The starting design, a 73-residue minibinder, lay against a mostly helical face of a bacterial TusA family sulfurtransferase.

Target: MESETTATYDAGDMGCGELVVALSRRMRQLPPDAVLELITRDPGSIEDIPAWCRMRGYELTQMDRNSDTRAIHFWIRKR

Starting binder: SPAESNLSADERIALMRRFIIEYFGREVLRRLMRRLSEEDLKREAARVHRVFREYGRANAFVAIDEIIEKYLQ

Predicted complex (target, then binder):
Amino acid sequence: MESETTATYDAGDMGCGELVVALSRRMRQLPPDAVLELITRDPGSIEDIPAWCRMRGYELTQMDRNSDTRAIHFWIRKR
Amino acid sequence: SPAESNLSADERIALMRRFIIEYFGREVLRRLMRRLSEEDLKREAARVHRVFREYGRANAFVAIDEIIEKYLQ
Repeated sequence: MESETTATYDAGDMGCGELVVALSRRMRQLPPDAVLELITRDPGSIEDIPAWCRMRGYELTQMDRNSDTRAIHFWIRKR
Repeated sequence: SPAESNLSADERIALMRRFIIEYFGREVLRRLMRRLSEEDLKREAARVHRVFREYGRANAFVAIDEIIEKYLQ
């Protein structure tokens, strides 16, 4: 289970660079080892968010796509 | 494509300038260019290009956001 979510960031319809820049700024505000749940509806996030995690050295612990709502959920541990 | 091509230093600078205009605007570009030495400009453009190649366009904007914070405060 996603047992230890520290914060949730719902990016709405935000996409592309706007999404990843906003995410980067939000993650900076969280303490070490925090787990951020990102909710996004941008299909580009499927590629962009794992790449961002690799770039930052963050752990992408789970990704889940809700086919009914188009929402994509990422759980990301800050290091 | 810019992501996978071997760009000259001038082409890397042009790419970074276009990305800055596209997401951050011309005024931010003017302010940033006033603060970057020729050497800093070349180094940062090379880094943005490498991020673009390795992590994609959206992550290049994250790199630029960091540059803006570093030089413009």

Every structure and outcome described here was computed rather than measured.

The binder's fourth helix supplied most of the interface. Its N59 and V62 met a largely hydrophobic patch formed by target V20, V21, W52 and M55, while its D65, E66 and E69 formed salt bridges with target R25, R56 and R28, respectively. Binder Y23 in the first helix and Y55 in the third added further packing.

Round 1 changed Y to E at position 23, F to Y at 24 and F to M at 61. Y23 had rested on target G17, E18 and V21, F24 had grazed R25, and fourth-helix F61 had covered G17. Carrying these substitutions, the binder formed a weaker predicted interaction than the baseline, the best design so far. E23 only brushed target E18, suggesting that packing had been traded for charge repulsion.

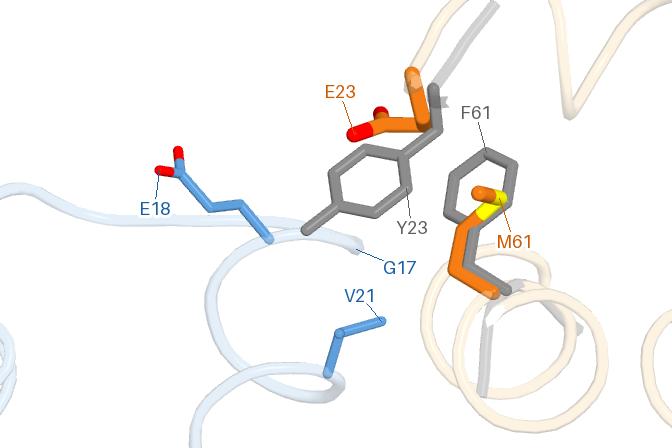
Y to E at 23 and F to M at 61, with old side chains gray, new ones orange, and target G17, E18 and V21 blue. Each close-up shows one of several predicted models, with close polar atoms joined by dashes; the text counts only contacts that most of the models share.

Round 2 revisited the same first-helix rings, with Y to R at position 23 and F to D at 24. In this variant, the modelled bond was weaker than in the baseline. R23 sat near target R25, where like charges probably repelled, and D24 made no lasting contact.

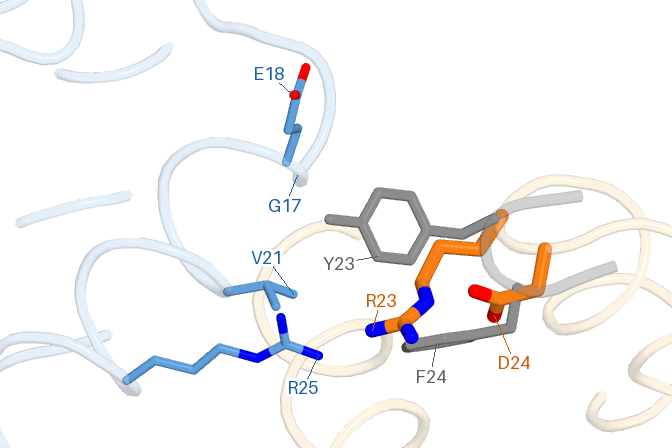
Y to R at 23 and F to D at 24, beside target G17, E18, V21 and R25.

Round 3 combined Y to V at position 23 with V to I at 62, where valine had touched target V20, V21, S24 and M55. When these were introduced, predicted binding weakened sharply. No reliable placement emerged, so contacts could not explain the loss.

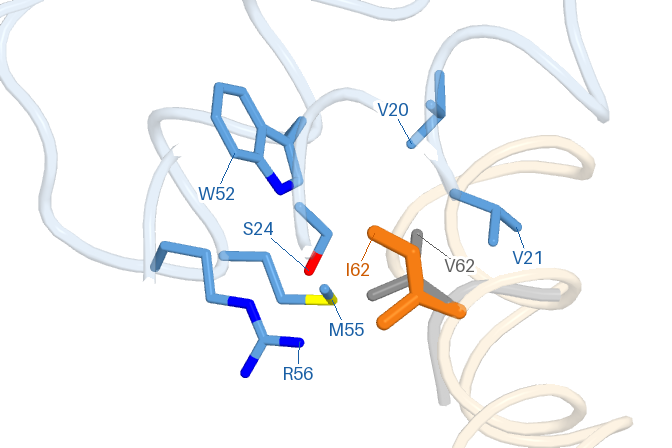
V to I at 62, facing target V20, V21, S24 and M55.

Round 4 changed V to L at position 62, E to A at 66 and E to I at 69, replacing the partners of target R56 and R28. The effect was to reduce predicted binding greatly. L62 kept only target V20 and V21, and both salt bridges vanished. Either loss could have contributed.

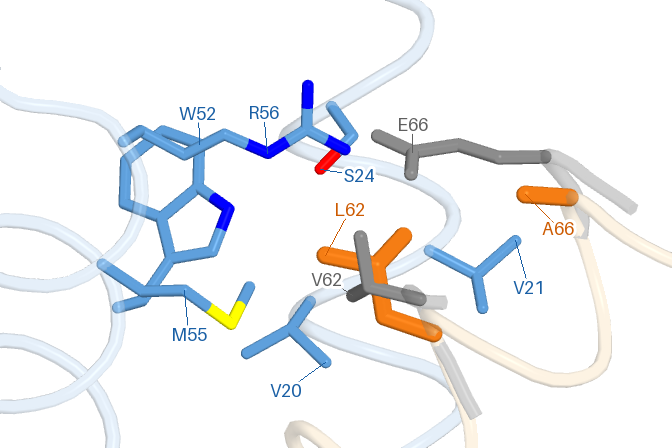
V to L at 62 and E to A at 66, near target V20, V21, M55 and R56.

Round 5 changed Y to M at position 55, N to W at 59 and F to W at 61. Y55 had leaned on target A51, R54 and M55, and N59 had hydrogen-bonded to the backbone of target D48. With these substitutions, the predicted interaction was far weaker. The binder had no dependable position, perhaps because the tryptophans were too bulky.

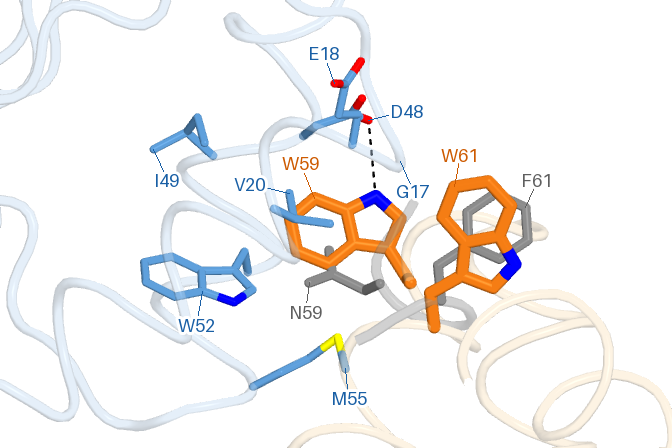
N to W at 59 and F to W at 61, near target G17, D48, W52 and M55.

Round 6 changed I to V at position 13, A to V at 63 and E to D at 66. Of the old residues, only E66 had steadily engaged the target, at R56. In this variant the computed bond was stronger, and it became the baseline. V63 reached target M55, D66 bridged target R28 and R56, and V13 stayed out of contact. Added hydrophobic burial and charge pairing were both plausible causes.

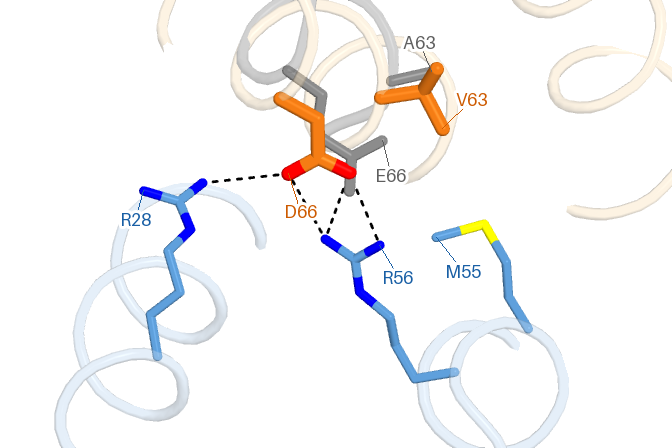
E to D at 66 and A to V at 63, with target R28, M55 and R56.

Round 7 changed Y to E at position 55, removing the ring beside target R54 and M55, and E to K at 69, which now only skimmed target R28. Once these were introduced, expected binding fell steeply. The placement was uncertain, but lost aromatic packing or a positive charge near the target's arginines might have been responsible.

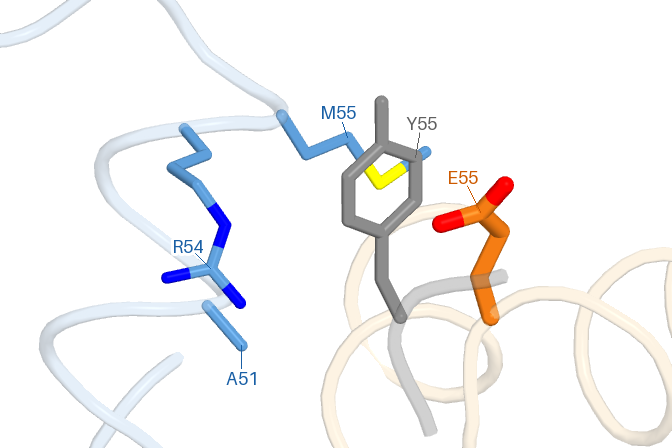
Y to E at 55, beside target A51, R54 and M55.

Round 8 changed Y to Q at position 23, over target G17, E18 and V21, and F to Y at 52, a third-helix site without steady contact. Together they boosted predicted binding and were carried forward. Q23 retained only target G17 and Y52 remained uninvolved, but binder F24 settled on target V21 and binder A58 on target D48. The gain may therefore have come through neighbouring residues.

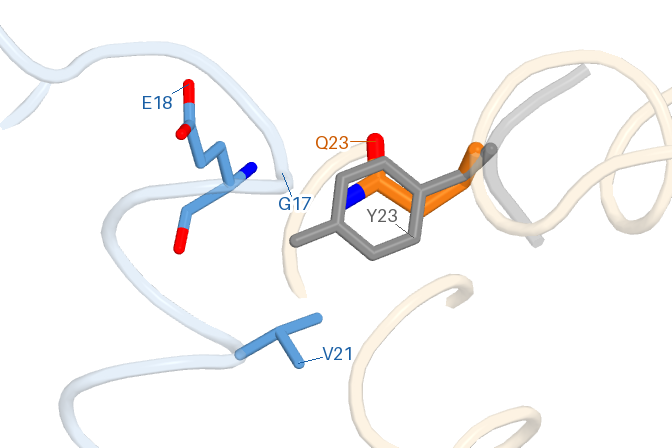
Y to Q at 23, beside target G17, E18 and V21.

Round 9 changed Q to L at position 23, next to target G17, and N to M at 59, which had engaged target D48, W52 and M55. Carrying both, the binder roughly matched the baseline's predicted interaction, and neither was kept. L23 met target E18 and V21, while M59 added target V20 and A51. Losing the backbone hydrogen bond and some nearby packing may have offset these gains.

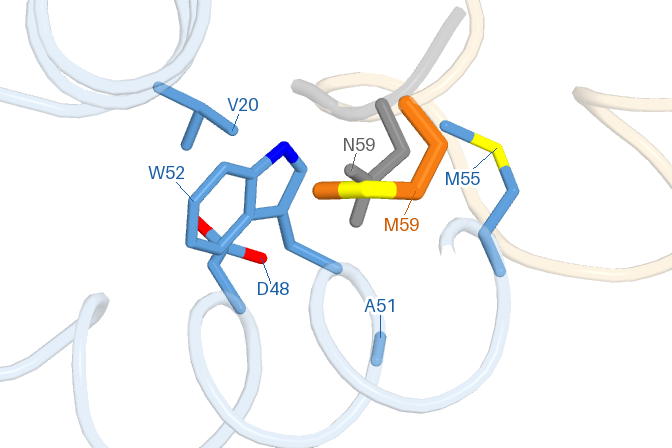
N to M at 59, among target V20, D48, A51, W52 and M55.

Round 10 changed F to V at position 24, which had rested on target V21, and E to P at 69, at the edge of target R28. In this variant, the modelled bond was much weaker. Neither new residue held a contact, and binder F61 left target G17. Valine was probably too short, and proline may have disturbed the fourth helix.

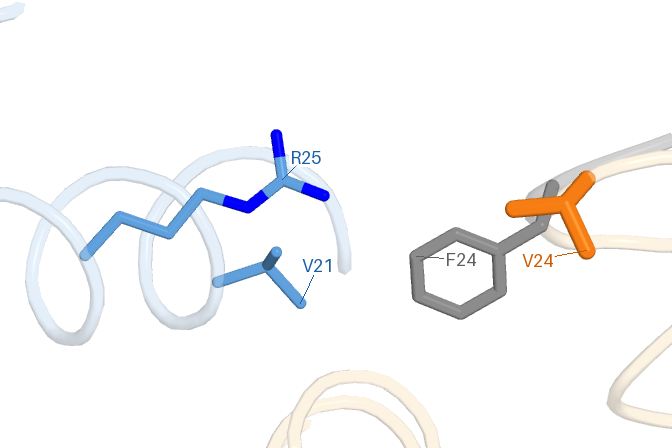
F to V at 24, near target V21 and R25.

Round 11 changed F to I at position 24, N to K at 59 and V to F at 62, all sites touching the target's hydrophobic patch. When these were introduced, predicted binding dropped sharply, leaving no trustworthy arrangement. A buried charge or an oversized ring could have been the cause.

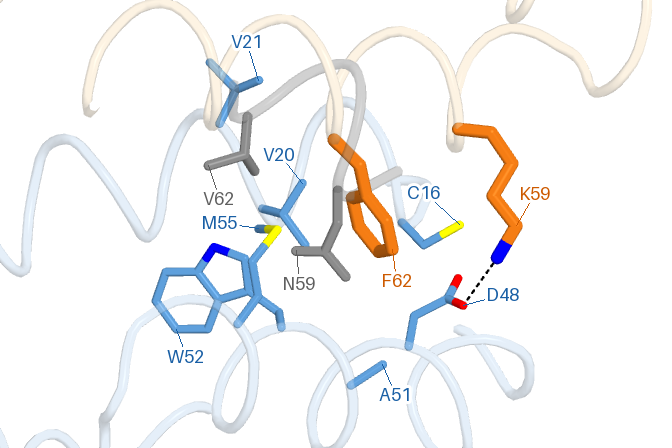
V to F at 62 and N to K at 59, near target V20, V21, D48, W52 and M55.

Round 12 repeated Q to L at position 23 and N to M at 59, adding V to A at 51, a third-helix residue that had pressed on target M55. This combination boosted predicted binding and became the baseline. L23 covered target G17, E18 and V21, M59 packed as in round 9, and binder A51 scarcely reached target M55. Only the alanine distinguished this design from round 9, so in this setting it made the difference, possibly by relieving crowding.

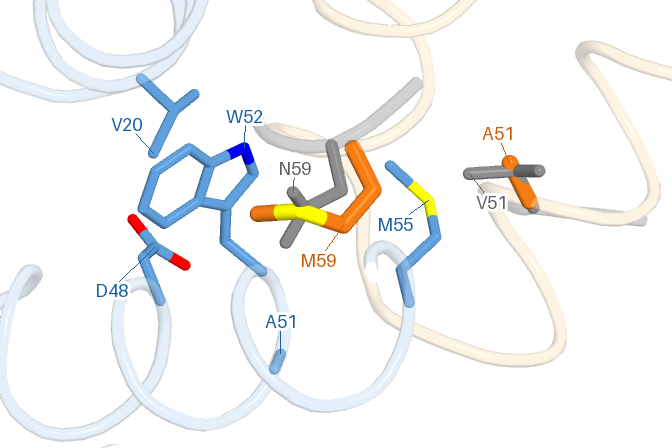
N to M at 59 and V to A at 51, with target V20, D48, A51, W52 and M55.

Round 13 changed L to D at position 23, V to L at 63 and D to Y at 65. L23 had lain against target E18 and V63 against target M55, while D65 had paired with target R25 and R28. So altered, the binder formed a far weaker predicted interaction. Its position was unresolved, although repulsion from target E18 and lost salt bridges were reasonable suspects.

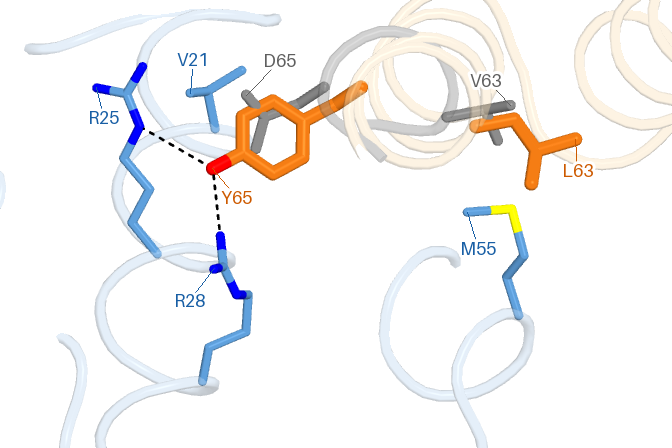
D to Y at 65 and V to L at 63, near target V21, R25, R28 and M55.

Round 14 changed Y to I at position 55, beside target R54 and M55, and V to W at 62, against target V20, W52 and M55. In this variant, the computed bond was much weaker. No convincing complex formed, possibly because tryptophan could not fit the valine's space.

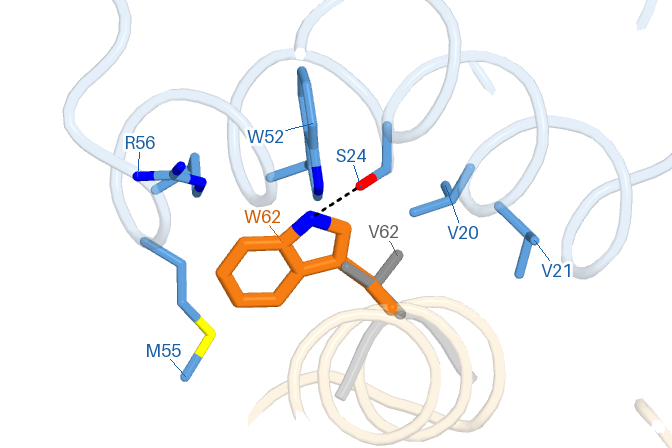
V to W at 62, facing target V20, V21, W52 and M55.

Round 15 changed F to M at position 61, over target G17, and L to A at 72, which had no stable target contact. With these introduced, expected binding weakened greatly. M61 still touched target G17, but binder L23 lost target G17 and E18, and binder F24 lost target V21. The substitutions may have loosened the support for the first helix.

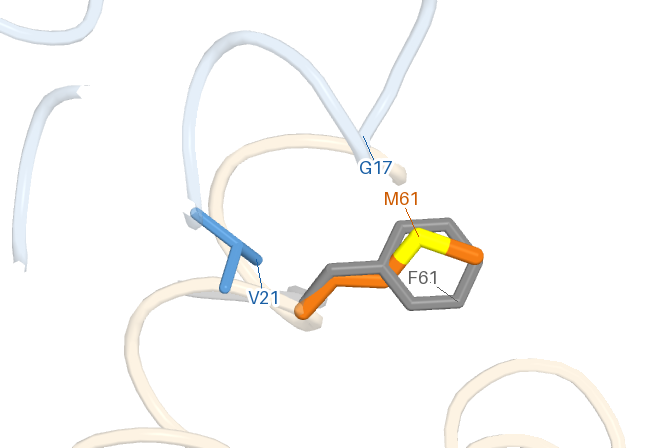
F to M at 61, beside target G17 and V21.

Round 16 changed M to L at position 59, F to D at 61 and E to L at 69. The old residues had, respectively, spanned the hydrophobic patch, covered target G17 and grazed target R28. The effect was to reduce predicted binding severely. Without a reliable placement, the contacts offered no explanation.

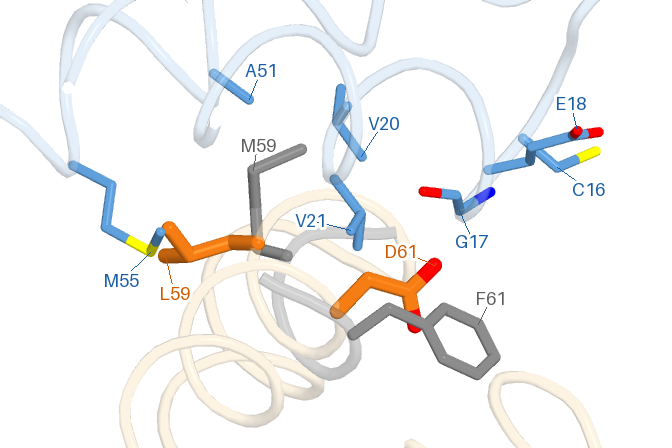
M to L at 59 and F to D at 61, overlaid on the earlier design's pose, with target G17, E18, V20 and M55.

The best design came from round 12 and was predicted to bind far better than the start. It retained the substitutions of rounds 6 and 12, together with F to Y at position 52.

Final binder: SPAESNLSADERVALMRRFIIELFGREVLRRLMRRLSEEDLKREAARVHRAYREYGRAMAFVVIDDIIEKYLQ

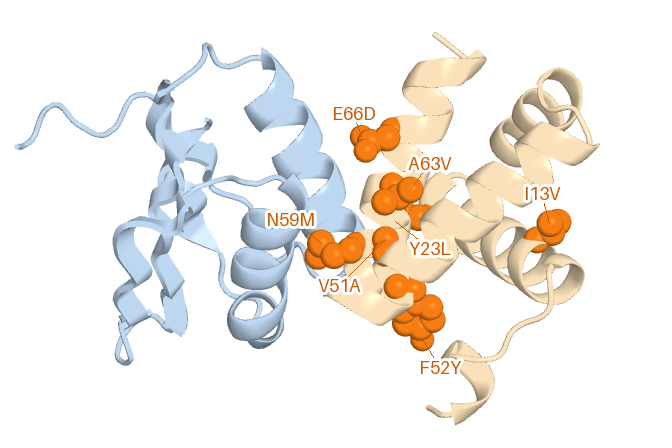
The final complex, with the target pale blue, the binder pale orange and side chains that differ from the start as orange spheres.

For this target, the predictions favored a hydrophobic centre bordered by acids. The centre used a flexible methionine at binder position 59 and compact valines at 62 and 63 against target V20, W52 and M55, helped by a small alanine at binder position 51. Aspartates at 65 and 66 answered target R25, R28 and R56. Binder L23, F24 and F61 covered the region around target G17 and V21, and binder Y55 lay on target R54 and M55.

The predictions disfavored designs with a charge at position 23, anything larger than valine at 62, a lost ring at 24, 55 or 61, or a lost acid at 65 or 66. Because these substitutions always came with others, their individual costs remained inferences.